Scientist: The target is TonB from Pantoea, with this sequence: MKHILTALLIILSASVHAENKIAYPDRAEKLRFGGEVELIYDVSPQGVVSNVRILNVHPKYLFDREVKRQMSNWTFPKNAPKKDVPLKIIFKPI

The starting binder is this nanobody: QVQLVESGGGLVQAGGSLRLSCAASGSTSGILSMGWYRQAPGKQRELVAAILFGTTIKYADSVKGRFTLSRDNAKNTVYLQMNSLKPEDTAVYYCNVFAGAEYWGQGTQVTVSS

Folding the sequences together gives this model.
């Protein structure tokens, strides 16, 4: 039998934690309200979302506040800032 | 995966023109933006021009009125028409695409001599 020496393989994962997602807001989903949001955002040197700018939203005033609230919990690698990252979200009722 | 093919760089006299091309292929249905960044020696990479969501075009202030971004929707190709070129436009120009992930071209050199 051959001895297998297992080298420690350090897989460098980004300091990204919980999956960055936008969940369908519970009440909108239950009421079968759909919508669409197109936005751009920045990522700060601290690895958080900043400066969210809504470019298009339909219907107005339904999803935009909740999308921004959920994005405030997103995390990214530190010291890798980004500007004008595009995001499109479509909420399709079932 | 998205593959990018860039072309159109070169050497040009101040006041001249160049046209850059970037064709995207592969998994292109998810493209949210296409555009151009540039990086001069010793400087950080900066936005030149981008088309967002197929409709909104942004330009860096330093190129407004001189550069025009356009898109051929059928070919998933963007063009950067660069007119009235200045020595300070000298840089490596990179195609940039967001499609789930961020993709970069290999870069094309633009050199503007005075």
């Amino acid at each position: 039998m051959k001895h297998i020496l297992t080298a420690l393989l350090i897989i460098l994962s980004a300091s990204v934690h919980a999956e960055n997602k936008i969940a369908y807001p519970d009440r909108a989903e239950k009421l079968r309200f759909g919508g669409e949001v197109e936005l751009i955002y920045d990522v700060s040197p601290q690895g958080v979302v900043s400066n969210v700018r809504i470019l298009n939203v339909h219907p107005k005033y339904l999803f935009d506040r909740e999308v921004k609230r959920q994005m405030s919990n997103w995390t990214f690698p530190k010291n890798a800032p980004k500007k004008d990252v595009p995001l499109k979200i479509i909420f399709k009722p079932i | 995966q998205v593959q990018l093919v860039e072309s159109g760089g070169g050497l040009v006299q101040a006041g001249g023109s160049l046209r850059l091309s970037c064709a995207a292929s592969g998994s292109t249905s998810g493209i949210l933006s296409m555009g151009w960044y540039r990086q001069a020696p010793g400087k950080q990479r900066e936005l030149v021009a981008a088309i967002l969501f197929g409709t909104t075009i942004k330009y860096a202030d330093s190129v407004k009125g001189r550069f025009t971004l356009s898109r051929d929707n059928a070919k998933n190709t963007v063009y950067l028409q660069m007119n009235s070129l200045k020595p300070e436009d000298t840089a490596v120009y990179y195609c940039n695409v967001f499609a789930g992930a961020e993709y970069w071209g290999q870069g094309t050199q633009v050199t503007v001599s005075s």

Where do they meet?

Colleague: Mainly on the target's strands. Numbering each chain sequentially, binder L32 in CDR1 rests on target P86, L87 and K88. In CDR2, L52 covers target I40 and L55, F53 spans target E38, L39, L55, P86 and L87, and K58 forms a salt bridge with target D84 while lying near target R53. In CDR3, F98 meets target V85 and P86, and E102 pairs with target K82. All structures and binding changes here are computed, not measured.

Scientist: What does the first trial, L32Y/F53R, do?

Colleague: It scores far below the start. No reliable pose emerges. Putting a charge where binder F53 lies against target leucines and a proline may be costly, but the two swaps cannot be separated.

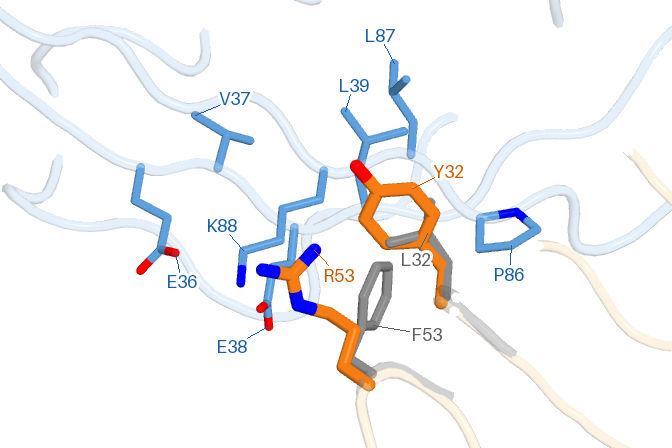
F53R/L32Y laid onto the earlier pose near target E38, L39 and P86, with old side chains gray, new ones orange and target residues blue. Throughout, dashed lines are the polar contacts of just the one model drawn; only those that persist from model to model count as bonds in the text.

Scientist: And L32I/S33D/L52S/K58S?

Colleague: It is predicted to bind far more weakly. The binder moves elsewhere: I32 meets target R27 and F33, while D33, S52 and S58 gather around target R65. A new salt bridge and hydrogen bond there apparently cannot replace the original hydrophobic packing.

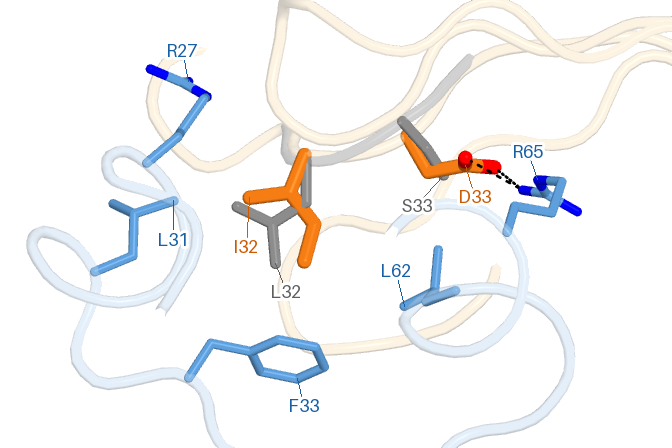
L32I/S33D near target R27, F33 and R65, with the old binder laid onto the new pose.

Scientist: What about F53M/F98E?

Colleague: That scores far below the start, with no dependable pose. Two aromatic rings that touch target P86 go at once, and a flexible methionine and a charged glutamate may cover that surface poorly.

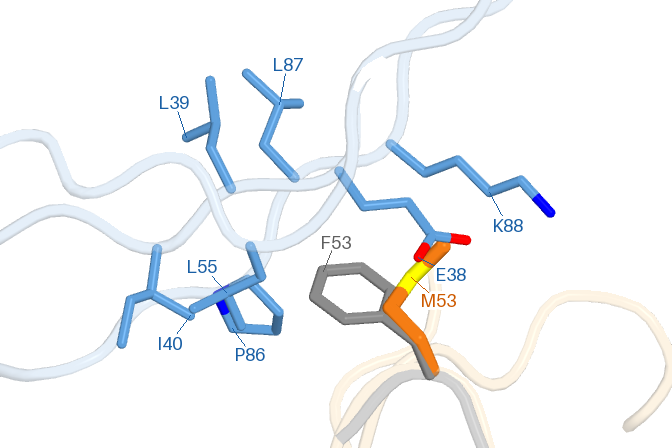
F53M laid onto the earlier pose beside target L39, L55 and P86.

Scientist: How does L52F fare alone?

Colleague: It scores about level, so the start remains the incumbent, our best design so far. The ring keeps target I40 and L55 and reaches D84. Binder T56 gains target L55 while binder L32 loses target K88, with no clear net benefit.

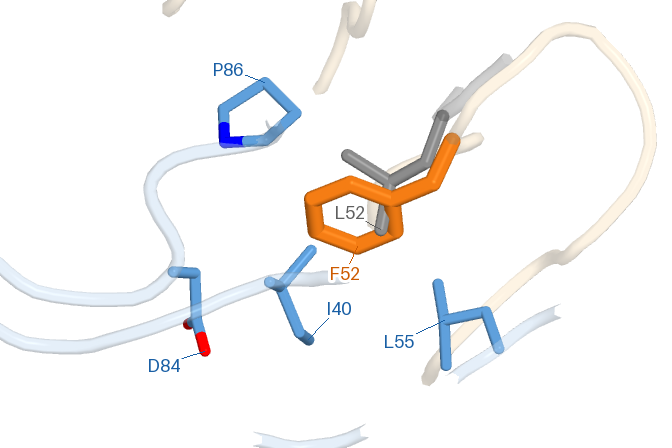
L52F with target I40, L55 and D84.

Scientist: What happens with S33G/F53Y?

Colleague: Predicted binding is far weaker, and the placement is uncertain. Binder S33 only grazes target P86, but glycine could loosen CDR1. Alternatively, the tyrosine hydroxyl may lack a partner where F53 sits.

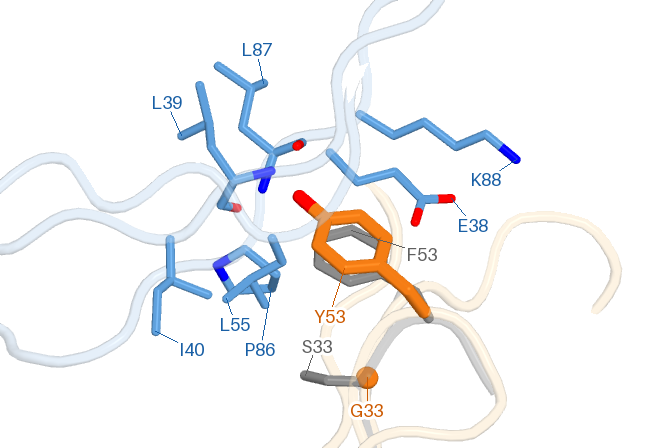
F53Y/S33G laid onto the earlier pose near target E38, L55 and P86.

Scientist: And the single swap F98K?

Colleague: It scores below the incumbent. Lysine keeps target P86 but gives up V85, and binder L32 loses target K88. The slimmer side chain seems to replace only part of the ring's packing.

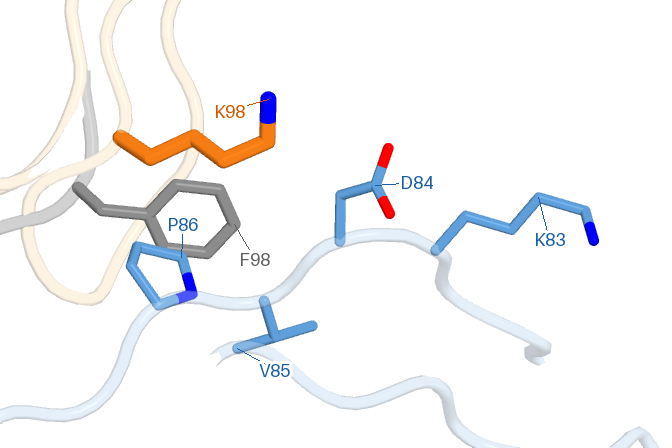
F98K with target D84, V85 and P86.

Scientist: What about F98L instead?

Colleague: It is predicted to bind far more weakly, and no convincing pose forms. Being hydrophobic is evidently not enough beside target V85 and P86. The contacts don't explain why leucine fares worse than lysine.

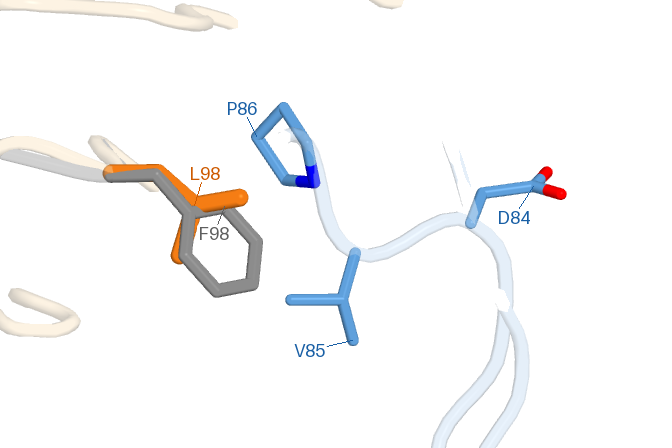
F98L laid onto the earlier pose beside target V85 and P86.

Scientist: How does L52Y/T56I do?

Colleague: It is predicted to bind more tightly and becomes the incumbent. Binder Y52 keeps target I40 and L55, and I56 now leans on that same leucine, where threonine has no steady contact. Binder L32 loses target K88. Extra hydrophobic cover for the leucine is a plausible cause, though neither swap is tested alone.

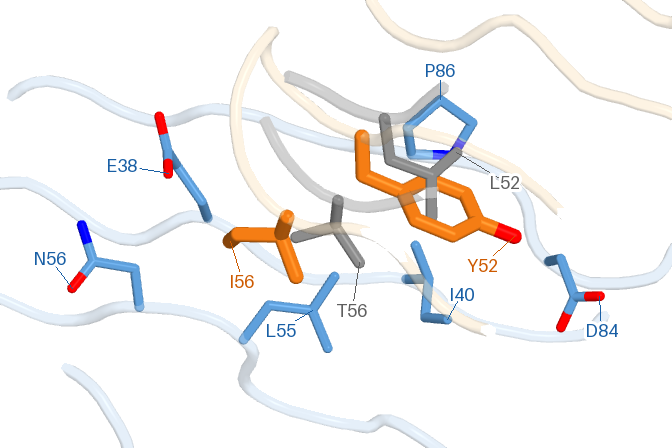
L52Y/T56I with target I40, L55 and N56.

Scientist: Building on that, what does S33M/F53R give?

Colleague: A score far below the incumbent, and no trustworthy pose. Binder S33 now sits against target P86, so methionine may crowd it, while arginine again removes the broadly contacting F53 ring.

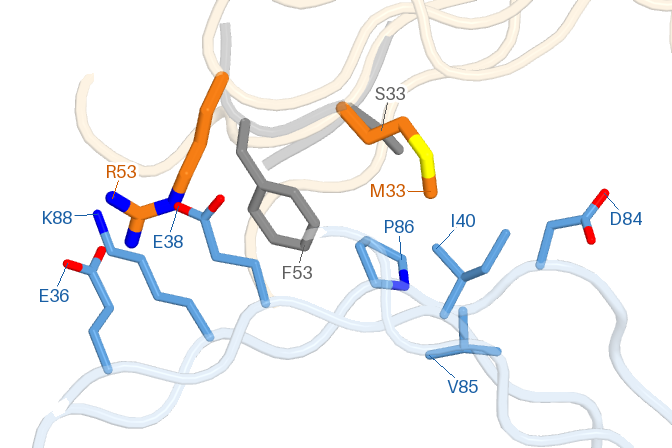
F53R/S33M laid onto the earlier pose near target E38, I40 and P86.

Scientist: And L32W/S33R/I56F/F98M?

Colleague: Modelled binding is far weaker, with no settled placement. Binder positions 32, 33 and 98 all touch target P86 in the incumbent, so enlarging two and reshaping the third could disrupt that fit. The share due to I56F is unknown.

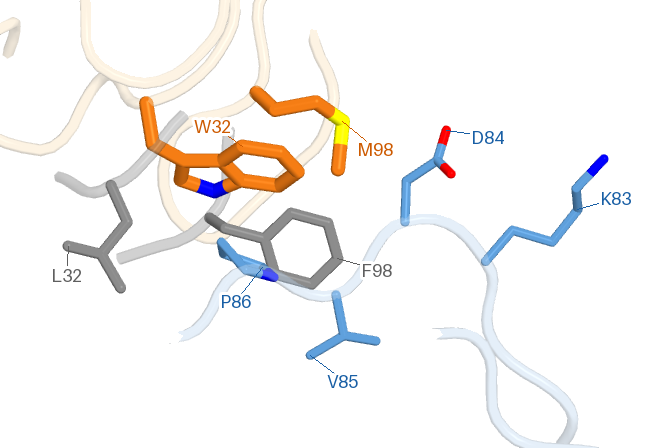
L32W/F98M with target D84, V85 and P86.

Scientist: What about L32Y/S33A/F53Y/F98L?

Colleague: It scores far below the incumbent and cannot be placed reliably. All four swaps alter residues touching target P86. F98L alone is damaging in the starting design, so it may contribute here.

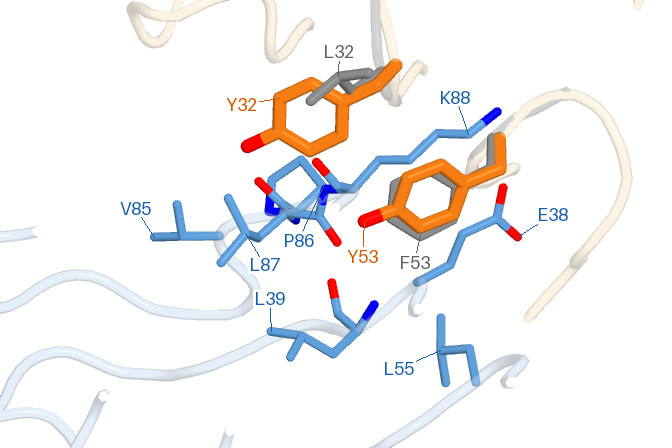
F53Y/L32Y laid onto the earlier pose near target L39, P86 and K88.

Scientist: How does S33L/F53W/I56H/F98W come out?

Colleague: It is expected to bind far more weakly, again without a clear pose. Three larger side chains may overfill the space around target P86, and histidine offers target L55 a more polar partner than isoleucine.

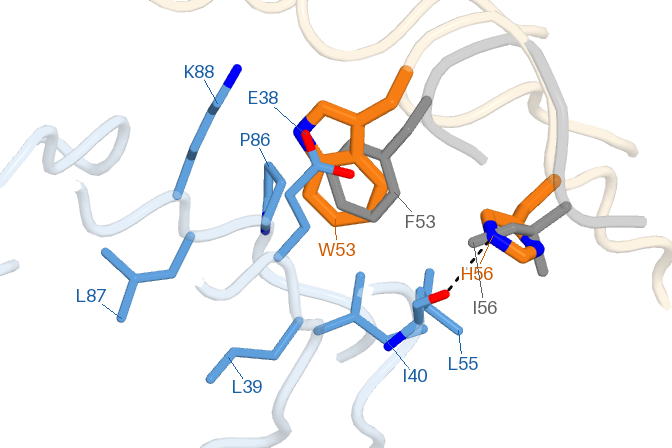
F53W/I56H with target I40, L55 and P86.

Scientist: And L32F/F53P?

Colleague: That trial scores far below the incumbent, and its pose is unresolved. Proline is unlikely to span from target L39 to L87 as phenylalanine does, and it constrains the CDR2 backbone. The larger F32 might also crowd target P86.

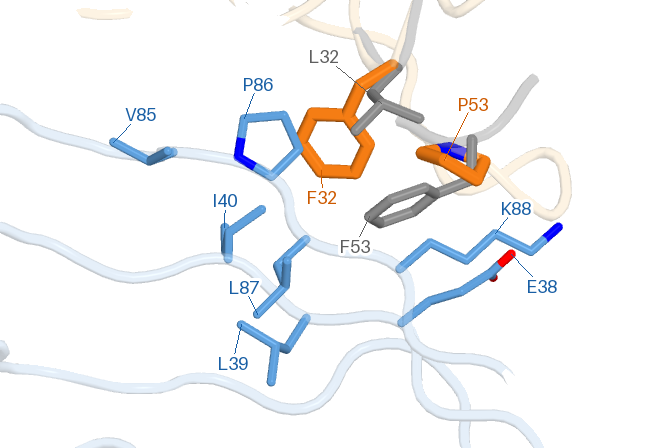
F53P/L32F laid onto the earlier pose near target L39, P86 and L87.

Scientist: What does T55S do?

Colleague: Predicted binding is essentially unchanged, and the swap is not kept. Neither threonine nor serine at this binder position makes a lasting target contact, so losing a methyl group probably matters little.

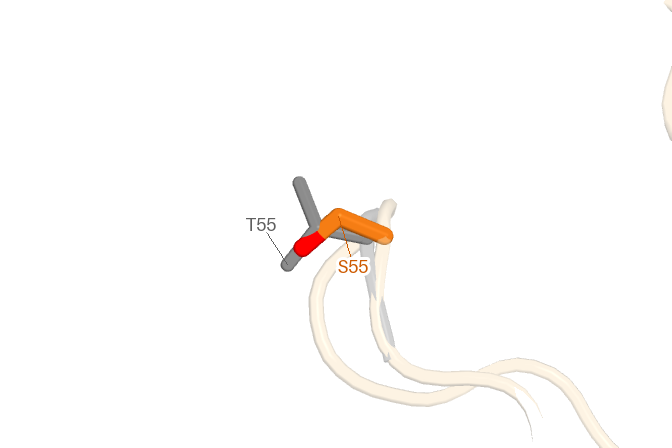
T55S, with no target residue close enough to draw.

Scientist: What about F98K on the current incumbent?

Colleague: Here it is predicted to bind more tightly, and it is carried forward. Lysine keeps target P86 and trades V85 for D84, while binder F53 loses target L39 and L55. A positive side chain suits an aspartate neighbor, although the modelled contact is packing rather than a salt bridge. In the starting design this swap makes no such contact and scores lower, so its value appears to depend on L52Y/T56I.

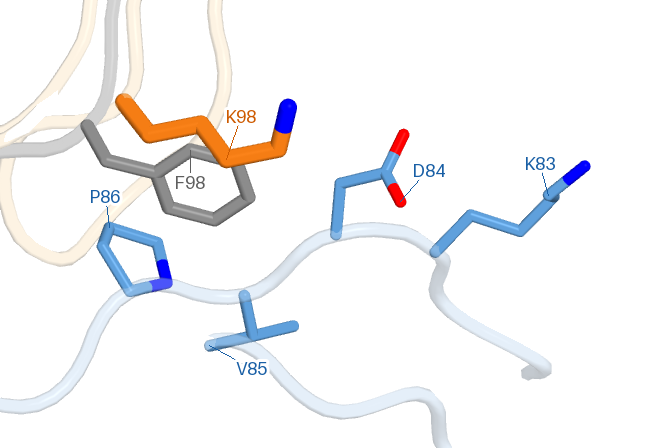
F98K with target K83, D84 and P86.

Scientist: And then I56D/K98S?

Colleague: It scores far below the new incumbent. The pose shifts: binder S98 keeps target P86 but not D84, and framework Y37 loses its hydrogen bond to that aspartate. Binder D56 sets a charge against target L55, and binder K58 approaches the like-charged target R53. These costs seem to outweigh binder F53 regaining target L39 and L55.

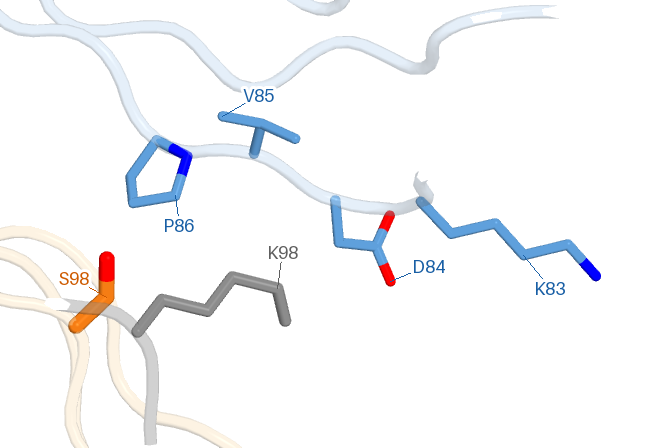
K98S with target D84, V85 and P86.

Scientist: How does S33A/M34F/Y52F/K58E fare?

Colleague: It scores above the incumbent and replaces it. Binder F52 adds target D84 to I40 and L55, and binder F53 recovers target L39. Binder E58 lies against target L55 as the lysine does, and its reversed charge may better suit nearby target R53. Binder A33 only brushes target P86, like the serine, and position 34 has no steady contact either way. No single swap can take the credit.

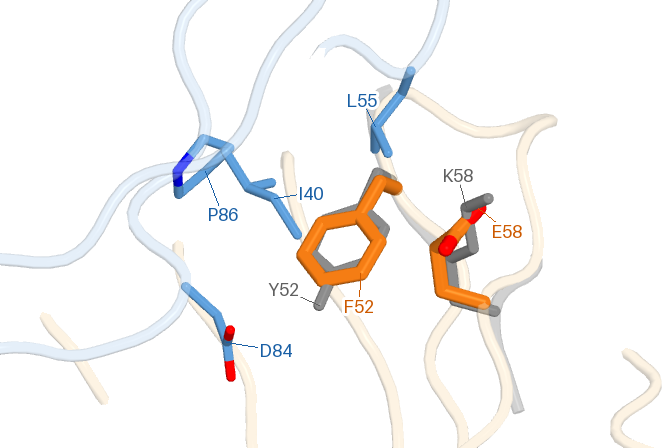
Y52F/K58E with target I40, L55 and D84.

Scientist: What about I56F/E58D?

Colleague: It is predicted to bind more weakly. Binder F56 still touches target L55, but the shorter D58 loses that contact and only skims target R53. Lost reach or a poorer fit of the ring could be responsible.

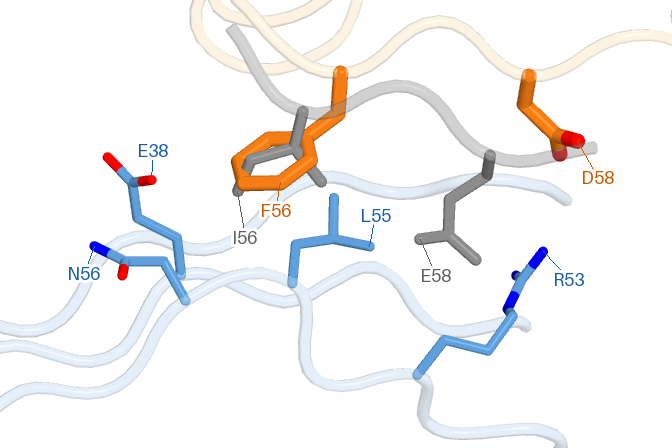
I56F/E58D with target R53, L55 and N56.

Scientist: Which design is best overall?

Colleague: The one carrying S33A/M34F/L52F/T56I/K58E/F98K, which scores far above the start and has a confidently predicted interface: QVQLVESGGGLVQAGGSLRLSCAASGSTSGILAFGWYRQAPGKQRELVAAIFFGTIIEYADSVKGRFTLSRDNAKNTVYLQMNSLKPEDTAVYYCNVKAGAEYWGQGTQVTVSS

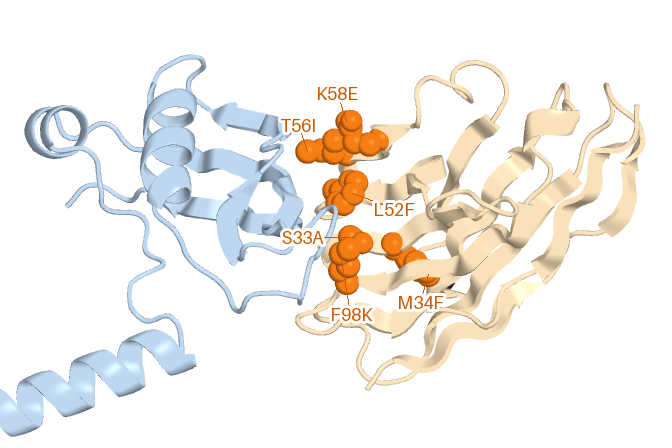
The final complex, with the target pale blue, the binder pale orange and side chains that differ from the start as orange spheres.

Scientist: So what does this target want from a binder?

Colleague: The predictions favor hydrophobic cover for target I40 and L55, from an aromatic residue at binder position 52 and isoleucine at 56, with glutamate at 58 long enough to reach the leucine. They favor keeping binder F53 across target E38, L39 and P86 to K88, with L32 and a small residue at 33 beside that proline. Every trial replacing binder L32 or F53 scores far lower, though neither is ever changed alone.

At target D84, they favor a hydrogen bond from binder Y37 and a lysine at 98, which helps only after the CDR2 swaps. They argue against leucine at binder position 98 and, less certainly because those swaps come in groups, against extra bulk around target P86 or charge at binder positions 53 and 56.